# Minibinder replacements against a tetratricopeptide repeat protein

The target is a tetratricopeptide repeat protein.

Target sequence: MNRQFRKVVQAGALVWMLALGQSVLADGADAALTLQQQWEKARYQMEGDAQLQAYEQLMAQAEKDKAAYPDSADVFAWSGIIKATYAGAKGGLGALKYAKSSKSDLETALGLNEAVMDGGAHNTLGTLYYKVPGWPVGFGDSDKAKEQLQRSLALNPKGIDSNYFYGEFLRDQGDYQGAWQYYEKALAAPPRPARPLADSGRRGEVEDAMEAIRTELD

Starting binder: DDDDDFDDLDEEILRMFFSDDFREFRRRARRIQRAIRRSPGPDREKRRRARRQLRELLEEFLEEQ

A model of the two together, with the target as the first chain:
């Protein structure tokens, strides 16, 4: 009796533990994909107050997703990206609070997986470092911005995002020749058929950036 | 008074930092902040000087509008 019960209990516990583990991992990935897809719609298909409201709803959802999936680097990365995007669209003193919260979420994501989103967390964190004011107002630091963006390039050297964000950093530093070269690399990147809205939207942003600095090259 | 406008100035400074239309403001602001942070002296006095010089820079850019 004892040997038979022990074998049955052990087999049942093992099956239960495997099933539970699989469910947790799958749910975190699904939550992150939902955040990504809704962010892309808000970013590229909305504007004005409707867009700001969509970002606010997404931030609220991302807080729930972080609580449900505390080990998901992708959920934390998307929470950080949504907050950074909102900070840029909102501006002002409230923006600094969301930028600080974004930085915290992105650092948590990088601690869970340094290569999360093929370096996408580094792109956002790097952008925060050069867009947020430095001491004594905020945490801004151009040397840290460069470090983060170079890490993204190392993780994804041929990607549209890594090259675009480094180009934007160089543009912000006044290096228009360098920015132009990285925008060209971004446009040469392969299409992203799994993310058509983000791919076409980013390509448009690269083209707009190149047009905006064209007179600075002459 | 200038001290009473400090919170409004900080918010306007933040708005200019996040705006793509004010990249030169960001570059000049970062140079000011770095120079003051590296200078000798008590931290409180350096923070006050940094905020004052950022305010002066902001006023310069608003006059160009």
């Amino acid at each position: 009796m004892n040997r038979q019960f022990r074998k049955v209990v052990q087999a049942g516990a093992l099956v239960w533990m495997l099933a539970l583990g699989q469910s947790v991992l799958a749910d975190g990935a699904d939550a992150a994909l939902t955040l990504q897809q809704q962010w892309e719609k808000a970013r590229y298909q909305m504007e004005g107050d409707a867009q700001l409201q969509a970002y606010e709803q997404l931030m609220a959802q991302a807080e729930k997703d972080k609580a449900a999936y505390p080990d998901s680097a992708d959920v934390f990365a998307w929470s950080g990206i949504i907050k950074a995007t909102y900070a840029g669209a909102k501006g002002g003193l409230g923006a600094l609070k969301y930028a600080k919260s974004s930085k915290s979420d992105l650092e948590t994501a990088l601690g869970l997986n340094e290569a999360v989103m093929d370096g996408g967390a580094h792109n956002t964190l790097g952008t925060l470092y050069y867009k947020v004011p430095g001491w004594p107002v905020g945490f801004g630091d151009s040397d840290k911005a460069k470090e983060q963006l170079q890490r993204s390039l190392a993780l994804n050297p041929k990607g549209i995002d890594s090259n675009y964000f480094y180009g934007e950093f160089l543009r912000d530093q006044g290096d228009y020749q360098g920015a132009w070269q990285y925008y060209e690399k971004a446009l040469a990147a392969p299409p992203r058929p799994a993310r058509p809205l983000a791919d076409s939207g980013r390509r448009g942003e690269v083209e707009d950036a190149m047009e905006a600095i064209r007179t600075e090259l002459d | 008074d200038d001290d009473d406008d400090f919170d409004d100035l900080d918010e306007e400074i933040l708005r200019m930092f996040f705006s793509d239309d004010f990249r030169e403001f960001r570059r000049r602001a970062r140079r000011i902040q770095r120079a003051i942070r590296r200078s000798p002296g008590p931290d409180r006095e350096k923070r006050r000087r940094a905020r004052r010089q950022l305010r002066e820079l902001l006023e310069e850019f608003l006059e160009e509008q």

Every structure and outcome here is a computed prediction, with nothing measured in the lab.

## Round 1: F18Q

The predicted consequence of F18Q is a loss in binding. In the binder's first helix, F18 rests against target A95 and V132, whereas glutamine only grazes the surrounding surface. A polar amide is probably a poor substitute for an aromatic ring on this nonpolar patch. The starting design remains the baseline.

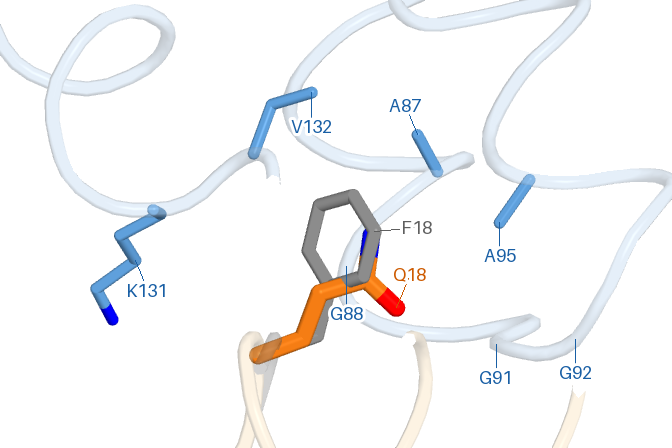
F18Q near target A95, K131 and V132, with the old side chain gray, the new one orange and target residues blue. Dashes in these pictures mark polar contacts in a single prediction; the text follows the consensus of the predictions, so the two can differ.

## Round 2: D20E/R23E/R30K

D20E/R23E/R30K sends predicted binding sharply downward. In the baseline, binder D20 pairs with target K131, while binder R23 and R30 form salt bridges to target D172, with R23 also reaching target E168. The variant cannot be placed reliably. Putting glutamate opposite acidic residues is a plausible cause, but that replacement is not tested alone. The baseline stays.

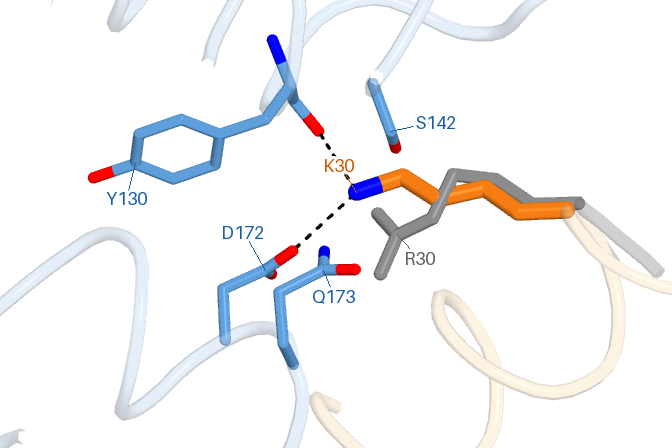
R30K with target Y130, S142, D172 and Q173.

## Round 3: L14A

Once L14A is made, the modelled interaction is strengthened. Leucine on helix 1 touches target G92, L93, L96 and P133, and alanine keeps only L96 and P133. Its binder neighbours gain contacts, though: I13 with target P133, R15 with target G91, and F17 with target K131. The smaller side chain may let the helix settle more comfortably. L14A enters the baseline.

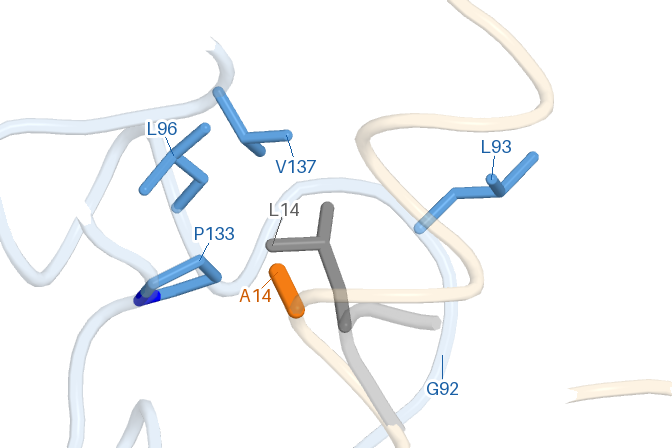
L14A among target G92, L93, L96 and P133.

## Round 4: F18I/D20W/R26Y

The binder is changed by F18I/D20W/R26Y, and a severe impairment of predicted binding follows. This removes the F18 ring from its patch around target A87, A95 and V132, along with the charges that pair binder D20 with target K131 and binder R26 with target D172. No dependable arrangement emerges, and any of these losses could be responsible. None of the replacements is kept.

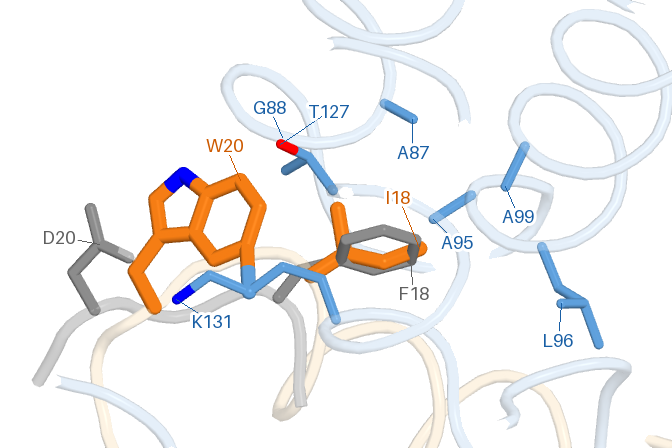
F18I and D20W beside target A87, A95, A99 and K131.

## Round 5: R27Y

With R27Y, the binder is expected to hold the target about as strongly as the baseline does. R27, on helix 2, hydrogen-bonds to target Y176 and the backbone of target D172, while tyrosine finds no lasting partner. Those bonds apparently add little net benefit, perhaps because water competes for them. The baseline keeps R27.

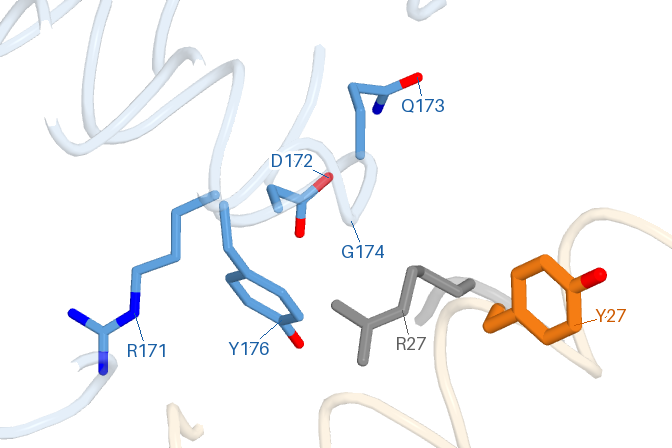
R27Y alongside target D172, Q173 and Y176.

## Round 6: F17L/D20E/R47A

For F17L/D20E/R47A, the computed result is a large loss in binding. Binder L17 retains target P133 but misses target K131 and V132, which phenylalanine reaches. Binder E20 gives up the salt bridge to target K131 and lies near the like-charged target E168. Binder A47 still touches target W135 and P136. Reduced packing and repulsion may both contribute, and the set is dropped.

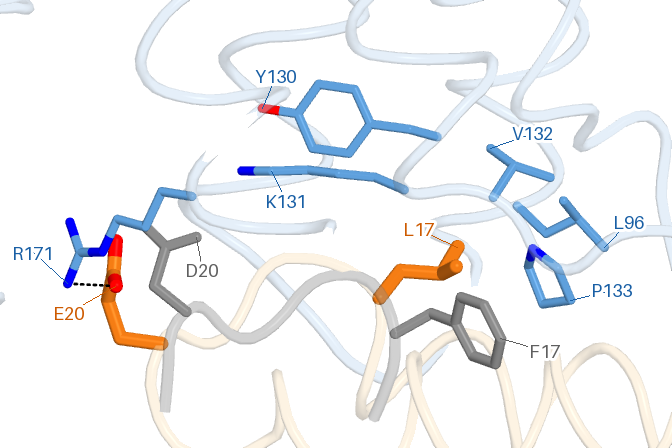
F17L and D20E near target K131, V132 and P133.

## Round 7: F18D

F18D drives modelled binding steeply downward. Phenylalanine spreads across target A87, G88, A95, A99, K131 and V132, but aspartate merely brushes G88 and K131. Together with F18Q, this suggests that the site wants hydrophobic bulk. A charged group is especially costly to pull out of water, which may explain the larger penalty here. F18 stays.

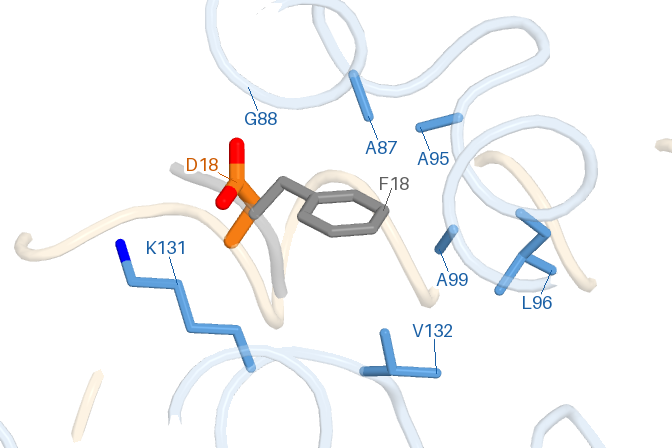
F18D amid target A87, G88, A95, A99 and V132.

## Round 8: R23A/R47Q/R51D

After R23A/R47Q/R51D, the predicted interaction is badly undermined. Alanine at binder position 23 cannot keep the salt bridge to target E168. On helix 3, Q47 loses target W135, and D51 loses the hydrogen bond to the target P136 backbone. Helix 1 contacts also rearrange, so the damage cannot be assigned to one arginine. The baseline is unchanged.

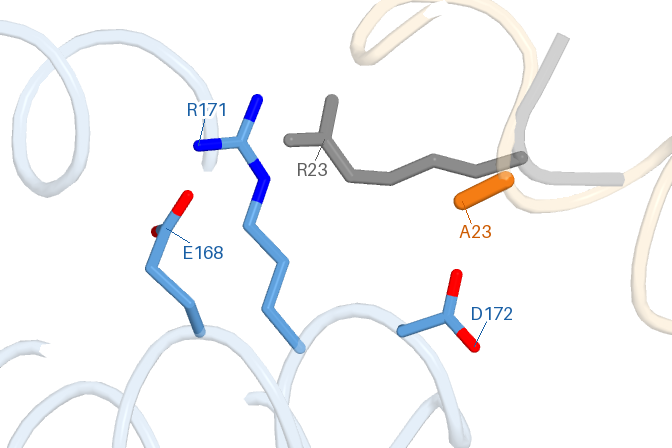
R23A facing target E168, R171 and D172.

## Round 9: F17M

The replacement is F17M, and what follows is impaired binding in the prediction. Methionine on helix 1 keeps target P133 but loses target K131 and V132, just as leucine does in round 6. Hydrophobicity alone seems insufficient, and the broad, flat ring probably covers this surface better. F17 is retained.

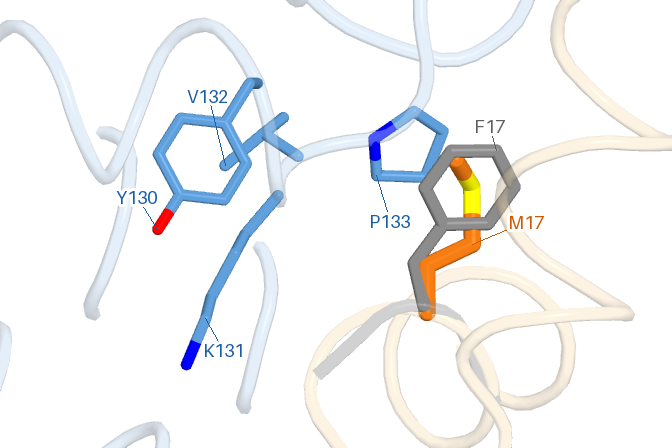
F17M next to target Y130, K131, V132 and P133.

## Round 10: Q33M

Given Q33M, the binder is expected to bind more strongly. Glutamine on helix 2 hydrogen-bonds to the backbone of target G134 and W135, while methionine instead lies against target P136. Nonpolar contact with this proline-containing loop may be worth more than polar bonds that water could also supply. Q33M joins L14A in the baseline.

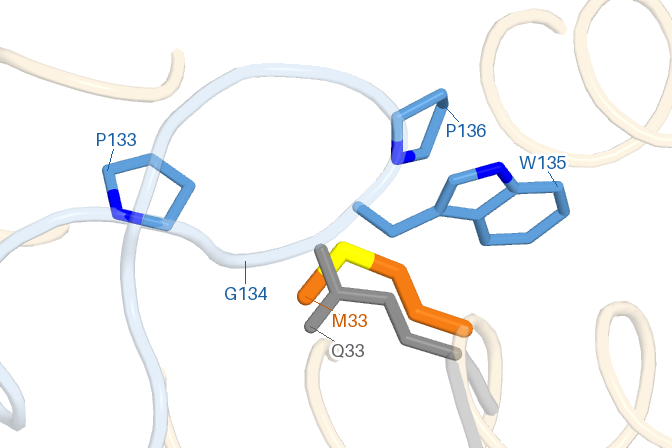
Q33M by target P133, G134, W135 and P136.

## Round 11: A14L

A14L brings a loss in predicted binding. The restored leucine touches target G92 in place of alanine's partners, target L96 and P133. Binder I13 also loses target P133, and binder F17 loses target K131. This mirrors round 3 and supports the idea that a small residue here helps its neighbours engage. A14 stays.

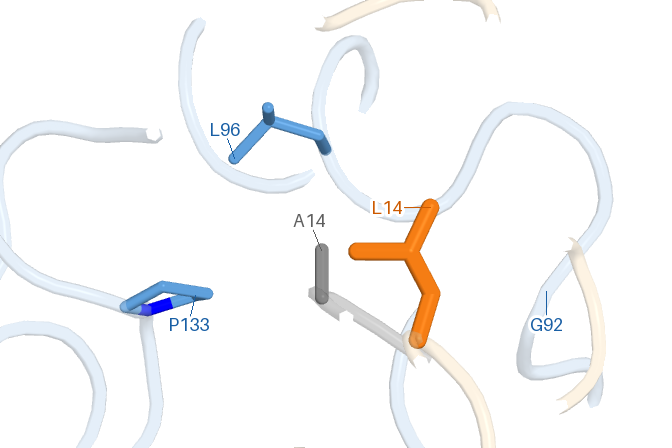
A14L with target G92, L96 and P133.

## Round 12: E11I/F18D/R30A

With E11I/F18D/R30A, computed binding falls a long way, and the binder has no trustworthy placement. F18D is already very damaging alone and could account for this. Alanine at binder position 30 also cannot reproduce arginine's bonds to target D172 and the target Y130 backbone, though its share is unknown. The baseline stands.

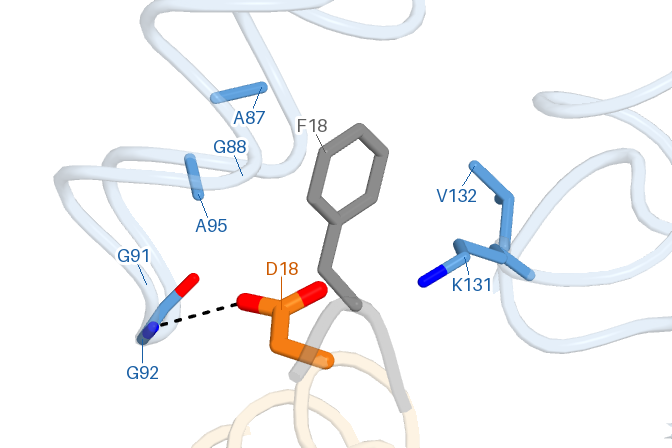
F18D near target A87, G88, K131 and V132.

## Round 13: E11I

Once E11I is made alone, the modelled interaction is preserved at roughly the baseline level. Glutamate on helix 1 touches target L93 and hydrogen-bonds to the target G94 backbone. Isoleucine trades that bond for contact with target G92, in what looks like an even exchange. E11I is therefore an unlikely main cause of the round 12 result, but it is not adopted.

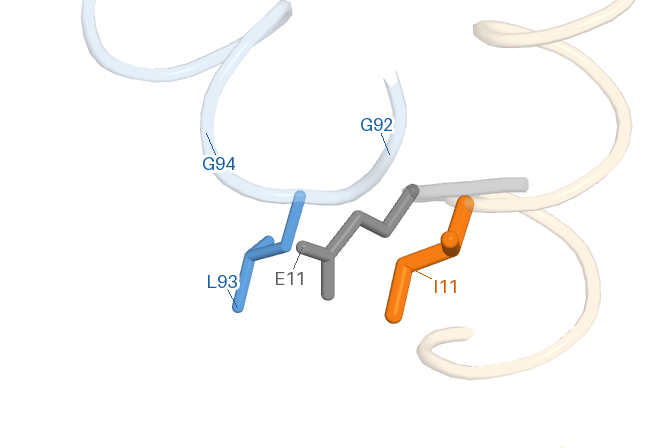
E11I beside target G92, L93 and G94.

## Round 14: D43R

Changing the binder by D43R has essentially no net effect on predicted binding. Aspartate on helix 3 only skims target W135, whereas arginine lies against target W135 and P136 and hydrogen-bonds to the latter's backbone. However, the binder shifts, and its I13 and A14 lose target P133. Gains and losses may cancel, and D43 remains.

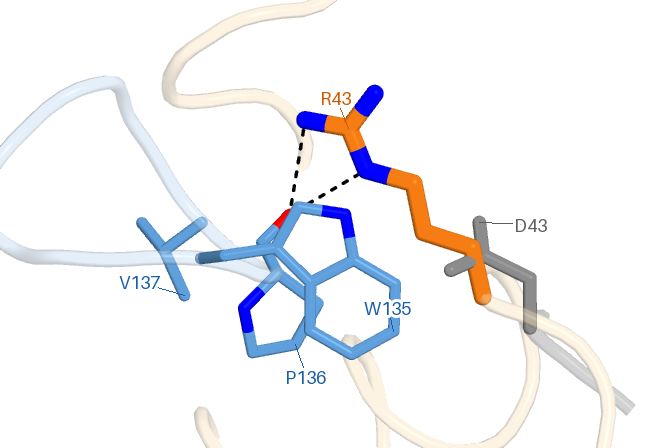
D43R near target W135, P136 and V137, with the old binder laid onto the new pose.

## Round 15: R30H

If the binder carries R30H, it is predicted to bind less strongly. Histidine on helix 2 keeps the hydrogen bond to the target Y130 backbone, adds another to the target V132 backbone and touches target P133 and G140. The salt bridge to target D172 disappears and the binder repositions, which may outweigh those gains in this background. The baseline is unchanged.

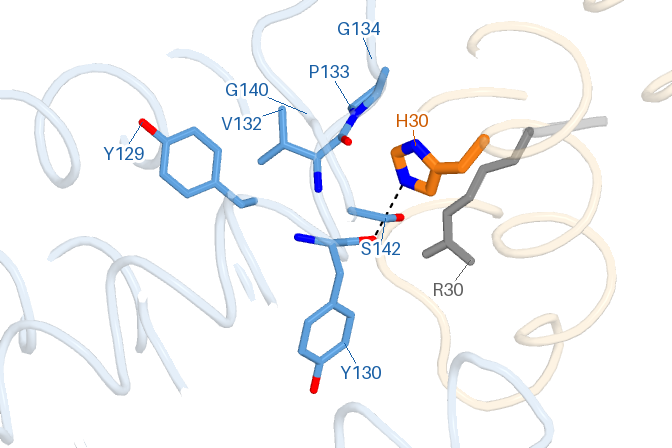
R30H among target Y130, V132, P133 and G140.

## Round 16: L54P

The computed consequence of L54P is a large loss in binding. Binder L54 makes only glancing contact with target V137, and proline makes no persistent contact, so direct packing explains little. Proline lacks the backbone NH needed for helical hydrogen bonding and probably distorts helix 3. Contacts change as far away as helix 1, consistent with a disturbed fold. L54 stays.

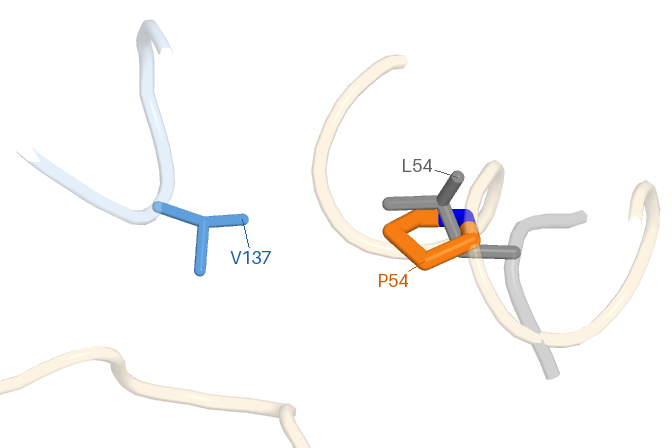
L54P and target V137.

## Round 17: L9I/R30H/A50V

L9I/R30H/A50V moves predicted binding upward. In the binder's opening loop, I9 reaches target L93 and V137, where leucine has no stable contact. Binder H30 again bonds to the backbone of target Y130 and V132, and V50 on helix 3 keeps target P136 while losing target W135. The binder also shifts, bringing its F6 onto target V137.

Since R30H alone is unfavorable, one or both of its companions probably compensate or change its setting, although their contributions are not separated. All three enter the baseline.

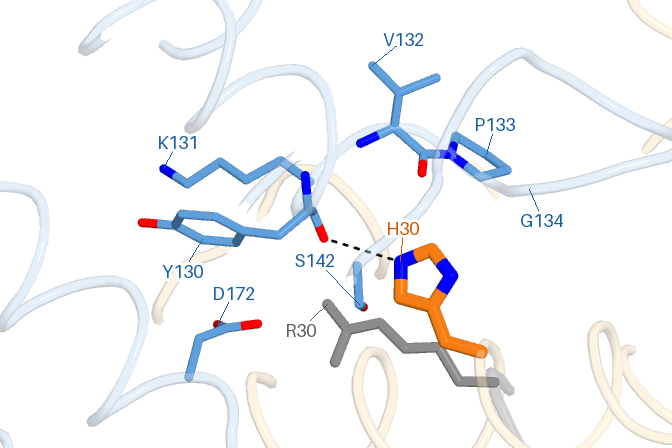
R30H with target Y130, V132, P133 and D172.

## Round 18: E11D

After E11D, the predicted interaction is about as strong as in the baseline. The shorter acid on helix 1 still touches target G92 and L93 and hydrogen-bonds to the L93 backbone. Binder H30 loses its bond to target V132 at no evident cost. As with E11I, this position looks tolerant. The baseline keeps E11.

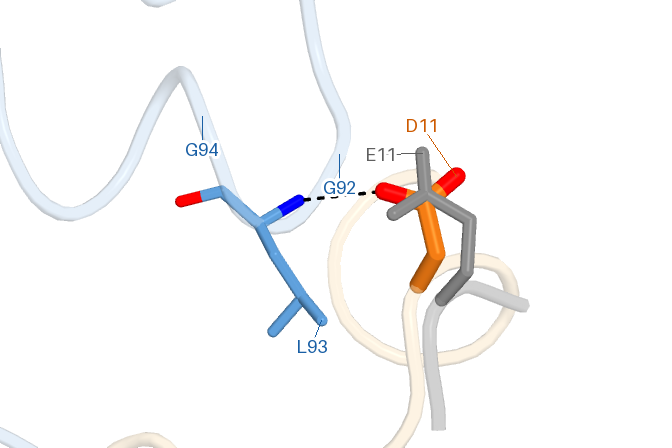
E11D alongside target G92, L93 and G94.

## What this target wants from a binder

The best design overall comes from round 17 and carries L9I/L14A/R30H/Q33M/A50V. Its predicted binding is far better than that of the starting design, and its interface is modelled with confidence.

Final binder: DDDDDFDDIDEEIARMFFSDDFREFRRRAHRIMRAIRRSPGPDREKRRRVRRQLRELLEEFLEEQ

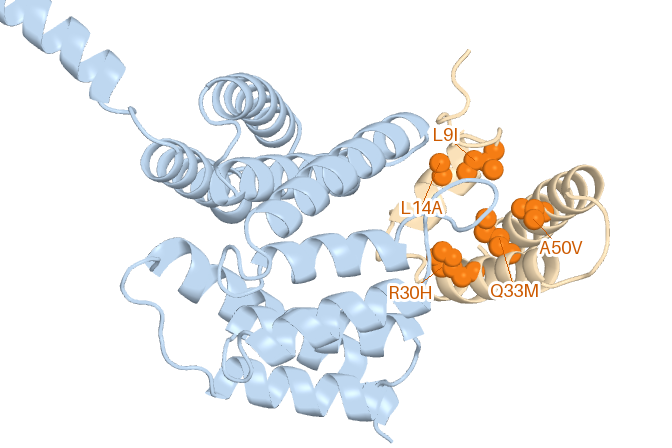
The whole final complex, with the target pale blue, the binder pale orange and side chains that differ from the start as orange spheres.

On helix 1, the predictions favor aromatic rings beside a small neighbour. Binder F18 covers the nonpolar patch around target A87, A95, L96, A99 and V132, and binder F17 lies on target P133. Alanine does better than leucine at binder position 14 in both directions of the swap.

Along the target loop from P133 to V137, they favor methionine over glutamine at binder position 33. Binder I9, H30 and V50 are favored as a set, with histidine bonding to the target backbone and the others supplying nonpolar contact.

The favored designs also keep complementary charges, with binder D20 opposite target K131 and binder R23 and R26 by the acidic patch of target E168 and D172. They retain binder R47 against target W135 and P136 as well. Support for these residues is less direct because they change only in combinations. Binder positions 11, 27 and 43 tolerate the replacements tried.

The predictions argue against polar or charged residues at binder position 18, giving up the ring at 17, placing proline within helix 3, and removing several charged interface residues together.